# Changing a minibinder against an Occultella MarR family protein

The target was a MarR family protein from Occultella, possibly just one domain of it.

Target sequence: MTEPNDSPTDPVDAIERDWHRERPDLDVSSIAVITRIRRTAKLLRLRRSRLLRGLGTDDATLDLLSTIRRSGPPYELTPGQLAERTLVTSGAVSQRLTRAEAAALVTRRTSTRDSRSVVVALTPAGQDLLEATVTALFADEEATLAGFAAADRSAFVDLLRRYLDTLGSLEE

Starting binder: SVDEEKLEEAREIFREILEKYREEGGLDDEEAEDLALDEFLDKVDYSDYSKEEVERLDFIIVDEMGFFNI

Every structure and binding effect described here was predicted by computation, not measured.

## Step 1: p.Phe68Asp

Applied to the starting binder, p.Phe68Asp was predicted to benefit binding. Phe68, in the binder's C-terminal loop, had made no lasting contact, whereas aspartate formed salt bridges with target Arg38 and Lys42. A carboxylate probably suited this positive patch better than an aromatic ring. The change was kept.

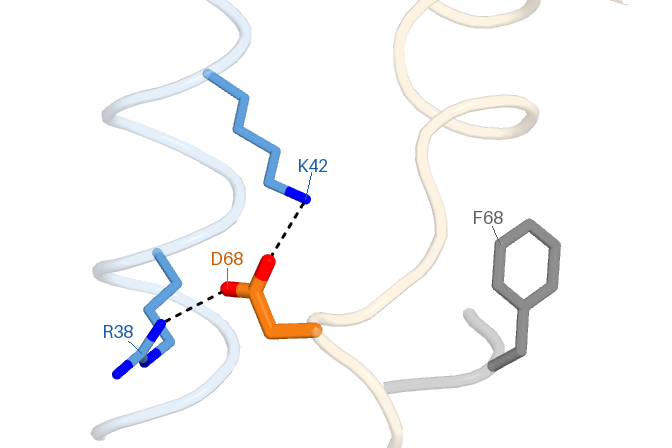
Close-up of p.Phe68Asp with the old binder laid onto the new pose, showing the old side chain in gray, the new in orange, and target Arg38 and Lys42 in blue. Each close-up shows one of several predicted models, with close polar atoms joined by dashes; the text counts only contacts that most of the models share.

## Step 2: p.Leu41Phe + p.Phe67His

In silico, p.Leu41Phe + p.Phe67His lowered affinity and was dropped. In binder helix 2, Phe41 kept leucine's contacts and added target Leu46. In the terminal loop, His67 hydrogen-bonded to target Arg39 but gave up phenylalanine's packing against Pro11 and Thr35, and binder Asp68 lost its salt bridges. The more polar ring may have anchored the loop less well, though neither change was tested alone.

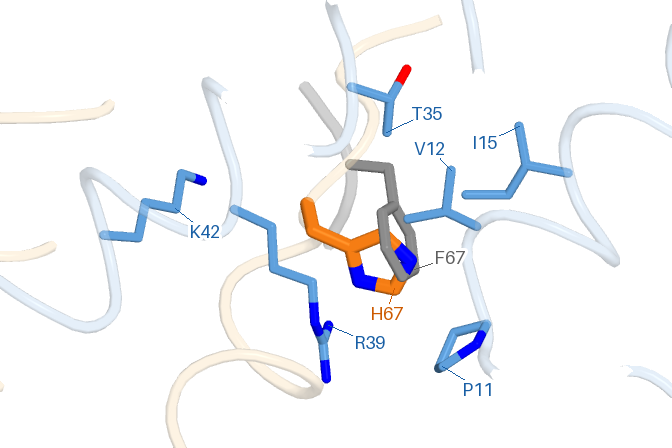
Close-up of p.Phe67His with target Pro11, Ile15, Thr35 and Arg39.

## Step 3: p.Val62Leu + p.Phe67Tyr + p.Asp68Tyr

The modelled affinity of p.Val62Leu + p.Phe67Tyr + p.Asp68Tyr was far below that of the best design so far, and it was discarded. Val62, in binder helix 3, had rested against target Lys42 and Leu43. All three replacements were bulkier, and Tyr68 removed a useful charge. The variant could not be placed reliably on the target, so crowding and lost charge pairing remained guesses.

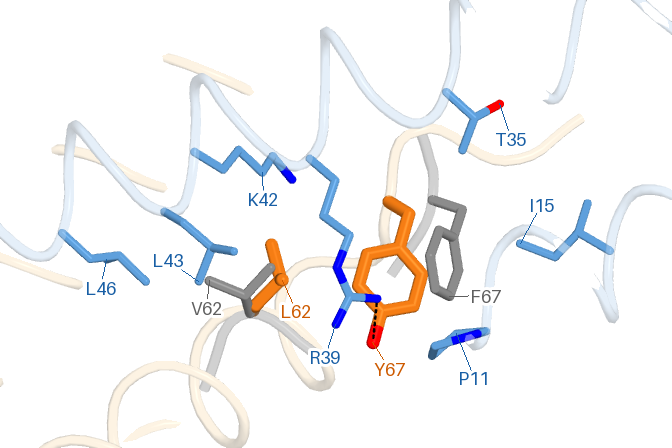
Close-up of p.Phe67Tyr and p.Val62Leu with target Ile15, Arg39, Lys42 and Leu43.

## Step 4: p.Asp38Asn + p.Asp58Asn

Next to the best design so far, p.Asp38Asn + p.Asp58Asn was predicted to bind far worse and was rejected. Binder Asp38 (helix 2) and Asp58 (helix 3) had paired with target Arg53 and Arg50, respectively. Asn38 only grazed Arg53, and Asn58 retained just the packing against target Leu46. Asparagine is nearly the same size as aspartate but neutral, which pointed to lost charge as the cause.

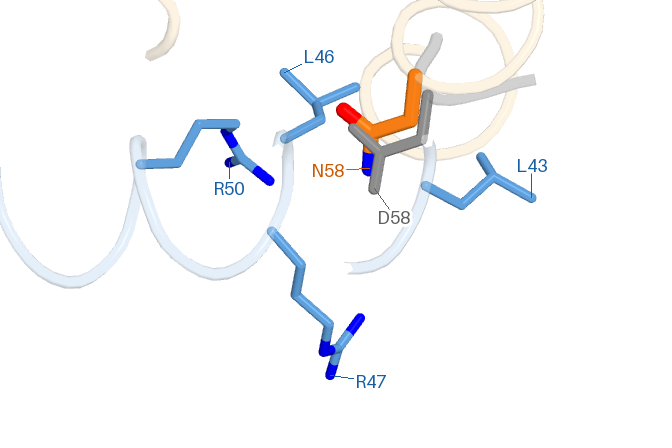
Close-up of p.Asp58Asn with target Leu46 and Arg50.

## Step 5: p.Leu37Asp + p.Asp63Gln

With p.Leu37Asp + p.Asp63Gln, computed binding was greatly diminished, and the pair was abandoned. In binder helix 2, Asp37 gained a salt bridge to target Arg50, but put a charge against hydrophobic Leu46, where leucine had packed. In helix 3, Gln63 lost aspartate's bridge to target Arg39. Either could have outweighed the new bridge.

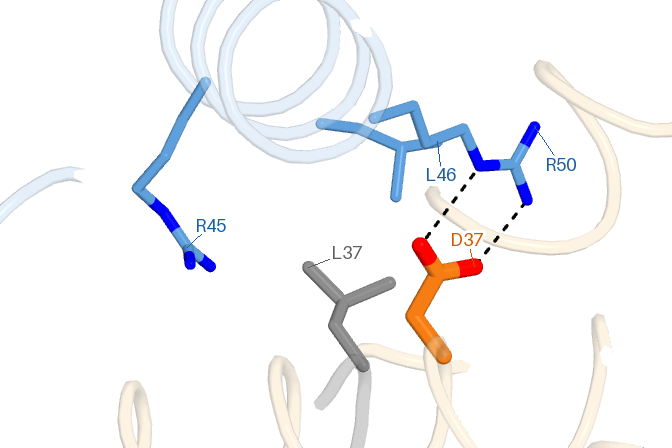
Close-up of p.Leu37Asp with target Leu46 and Arg50.

## Step 6: p.Asp42Glu

The p.Asp42Glu change was expected to make binding neither stronger nor weaker, and was not adopted. In binder helix 2, the longer glutamate lay against target Arg53 instead of forming aspartate's salt bridge, while binder Leu41 gained a backbone hydrogen bond to that arginine. These shifts may have cancelled out.

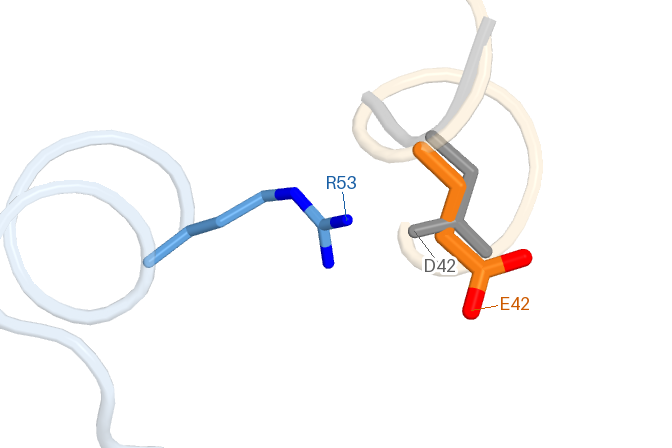
Close-up of p.Asp42Glu with target Arg53.

## Step 7: p.Leu41Ala + p.Met65Gln

For this binder, p.Leu41Ala + p.Met65Gln was predicted to be detrimental, and it went no further. Binder Leu41 had spanned target Ser49, Arg50 and Arg53, but alanine reached only Arg53. In helix 3, Met65 had packed against target Lys42, which glutamine hardly touched. Lysine and arginine have long hydrocarbon stems, and both changes probably left these less well covered.

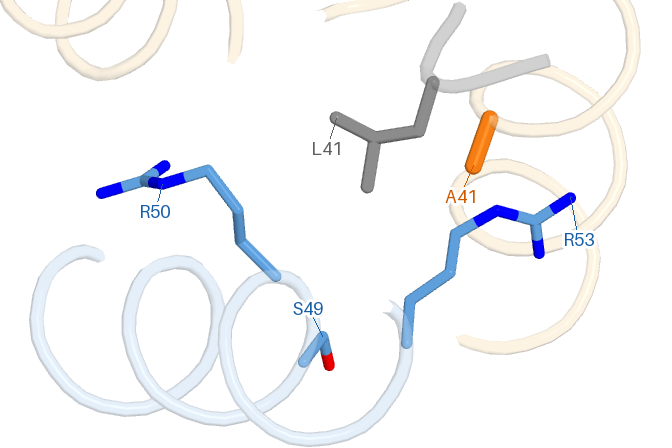
Close-up of p.Leu41Ala with target Ser49, Arg50 and Arg53.

## Step 8: p.Asp34Gln + p.Val54Thr

In silico, p.Asp34Gln + p.Val54Thr raised affinity, and both changes were carried forward. In binder helix 2, Gln34 exchanged aspartate's salt bridge with target Arg45 for a hydrogen bond to Ser49. Binder Glu30 and Glu33 already paired with Arg45, so the bridge may have been redundant. In helix 3, Thr54 only brushed target Arg50, as valine had. The credit could not be divided.

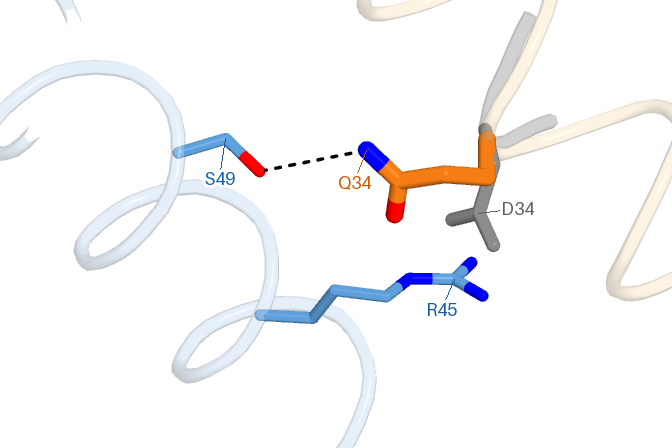
Close-up of p.Asp34Gln with target Arg45 and Ser49.

## Step 9: p.Glu24Ala + p.Leu37Ile + p.Ile70Val

The predicted affinity of p.Glu24Ala + p.Leu37Ile + p.Ile70Val was higher, making it the best design so far. Position 24, in binder helix 1, stayed off the interface, and Ile37 packed against target Leu46 as leucine had. At the C-terminus, Val70 rested on target Trp19, replacing isoleucine's backbone hydrogen bond there and its packing against Ile15, Ile31 and Thr35. Binder Asp68 traded its bridge to target Arg38 for a backbone hydrogen bond. These contacts did not clearly explain the gain.

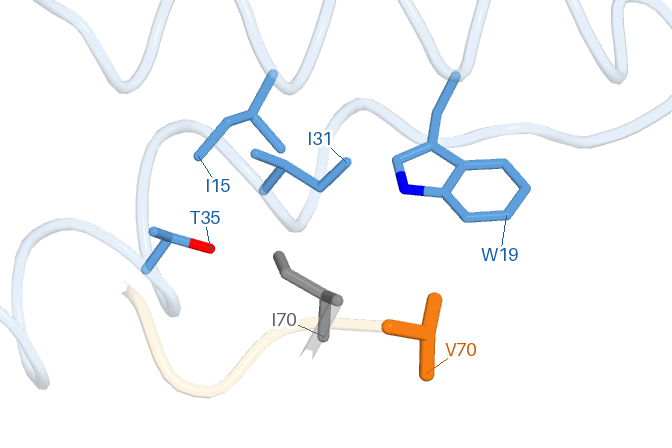
Close-up of p.Ile70Val with target Ile15, Trp19, Ile31 and Thr35.

## Step 10: p.Glu5Lys + p.Asn69Glu

Compared with the best design so far, p.Glu5Lys + p.Asn69Glu bound about equally well in the model and was not kept. Position 5, in binder helix 1, had no persistent target contact with either charge. In the terminal loop, Glu69 preserved asparagine's packing against target Ile15 and added a hydrogen bond to Thr35.

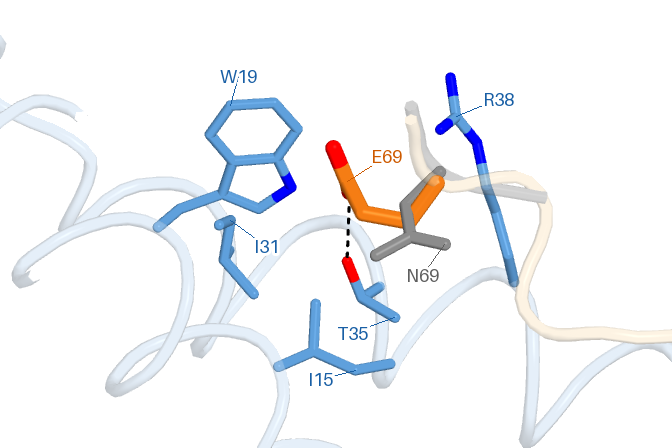
Close-up of p.Asn69Glu with target Ile15 and Thr35.

## Step 11: p.Asn69Glu

When p.Asn69Glu was examined alone, predicted binding was essentially unaffected, so the binder kept Asn69. Glutamate left target Ile15, hydrogen-bonded to Thr35 and formed a salt bridge with Arg38. Such bonds on an exposed loop may barely repay the cost of displacing water.

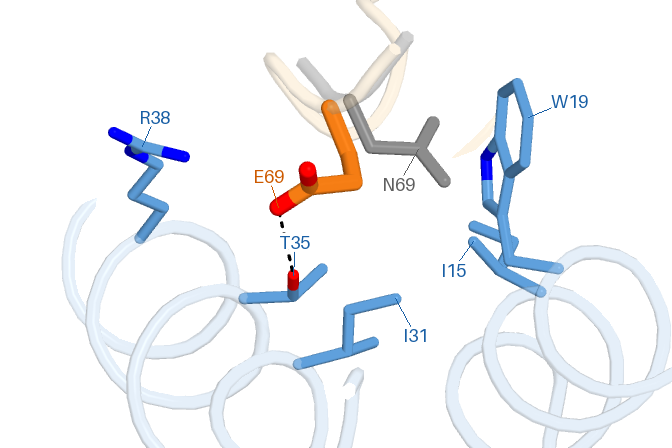
Close-up of p.Asn69Glu with target Ile15, Thr35 and Arg38.

## Step 12: p.Tyr46Gln + p.Phe59Asn

There was reason to expect weaker binding from p.Tyr46Gln + p.Phe59Asn, which was set aside. In the loop between binder helices 2 and 3, Gln46 replaced tyrosine's packing against target Arg50 with a hydrogen bond. In helix 3, Phe59 had covered target Arg39 and Leu43, whereas asparagine only hydrogen-bonded to Arg39. Binder Phe67 also slipped off target Pro11 and Val12. The polar bonds apparently did not make up for the lost packing.

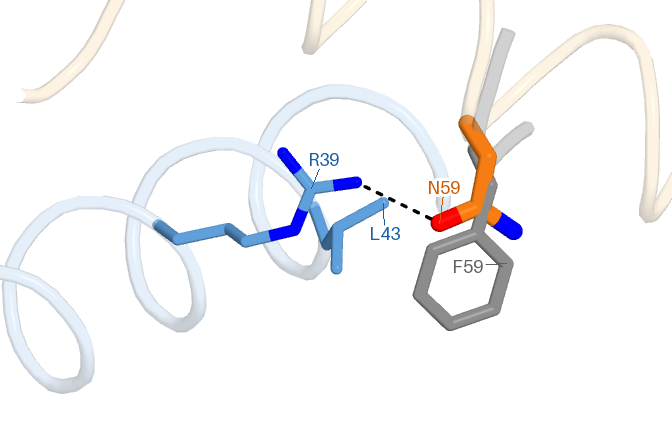
Close-up of p.Phe59Asn with target Arg39 and Leu43.

## Step 13: p.Ser50Asn + p.Asn69Glu

Applied to this binder, p.Ser50Asn + p.Asn69Glu was predicted to be roughly neutral and was left out. Binder position 50, in the loop before helix 3, made no sustained contact before or after. Glu69 again swapped target Ile15 for Thr35 and Arg38, with no evident gain.

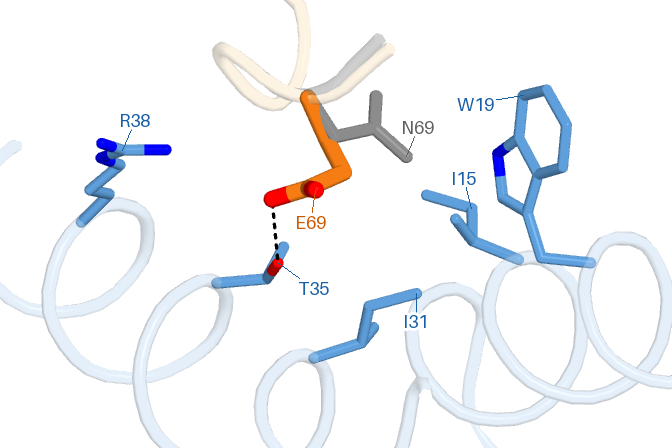
Close-up of p.Asn69Glu with target Ile15, Thr35 and Arg38.

## Step 14: p.Tyr46Arg + p.Asp63Glu

In silico, p.Tyr46Arg + p.Asp63Glu lowered affinity sharply and was discarded. Binder Arg46 still lay against target Arg50, but now brought like charges together. Glu63 kept aspartate's charge yet scarcely reached target Arg39, and binder Phe67 again lost target Pro11 and Val12. Repulsion, the broken salt bridge, or both could have been responsible.

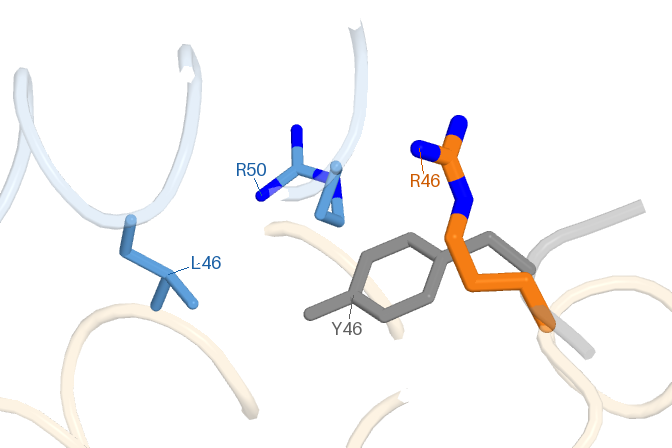
Close-up of p.Tyr46Arg with target Leu46 and Arg50.

## Step 15: p.Tyr46Gln + p.Asn69Val

The computed affinity of p.Tyr46Gln + p.Asn69Val about matched that of the best design so far, which stayed in place. Binder Gln46 again hydrogen-bonded to target Arg50, while Val69 kept target Ile15 and added hydrophobic contact with Ile31. This suggested that p.Phe59Asn had been the costlier change in step 12, unless Val69 was masking a penalty here.

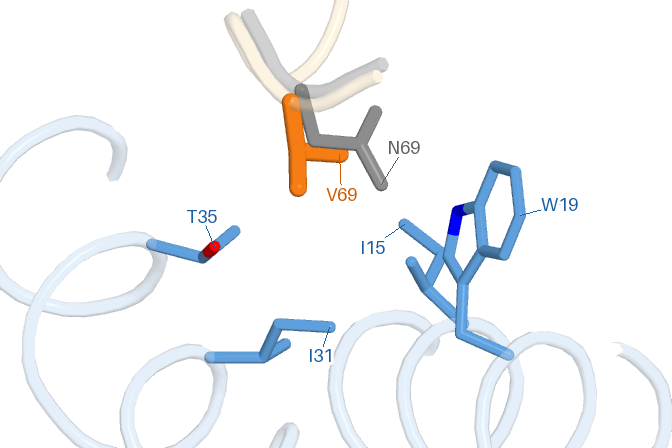
Close-up of p.Asn69Val with target Ile15 and Ile31.

## The resulting binder

The best design overall came from step 9 and carried p.Glu24Ala + p.Asp34Gln + p.Leu37Ile + p.Val54Thr + p.Phe68Asp + p.Ile70Val. It was predicted to bind far better than the starting binder, with a confidently modelled interface.

Final binder: SVDEEKLEEAREIFREILEKYREAGGLDDEEAEQLAIDEFLDKVDYSDYSKEETERLDFIIVDEMGFDNV

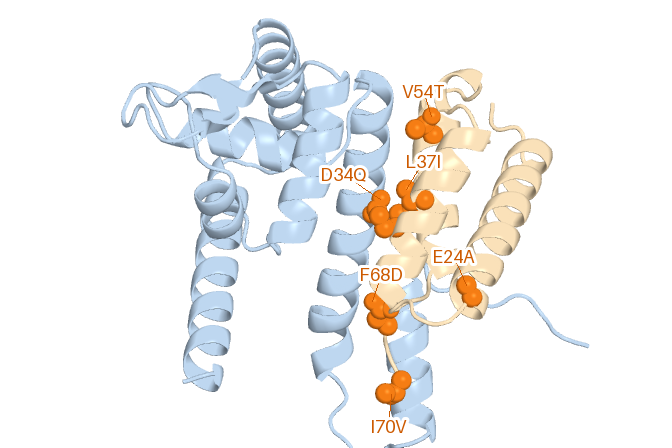
The whole final complex, with the target in pale blue, the binder in pale orange and the side chains that differ from the start as orange spheres.

## What this target wanted from a binder

The predictions favored acidic side chains facing the target's arginine-rich helical surface. Binder Asp68, beside target Arg38 and Lys42, was the only change to improve predicted binding when tried alone. Variants that replaced binder Asp38 and Asp58 together (facing target Arg53 and Arg50) or Asp63 (facing Arg39) fared far worse, although Asp63 was never changed alone. Position 34 accepted a neutral hydrogen-bonding partner for target Ser49, with binder Glu30 and Glu33 still serving Arg45.

Among those charges, the favored designs kept hydrophobic packing: binder Ile37 and Ile61 on target Leu46, Phe59 and Val62 on Leu43, Leu41 along Arg50 and Arg53, Met65 against Lys42, Phe67 around Pro11 and Ile15, and Val70 on Trp19. Binder position 69 tolerated varied chemistry, and position 42 took either acid.

Mostly on the evidence of combined changes, the predictions argued against neutralizing the key aspartates, making the packing residues small or polar, adding bulk at binder positions 62, 67 and 68 together, and placing a positive charge beside target Arg50.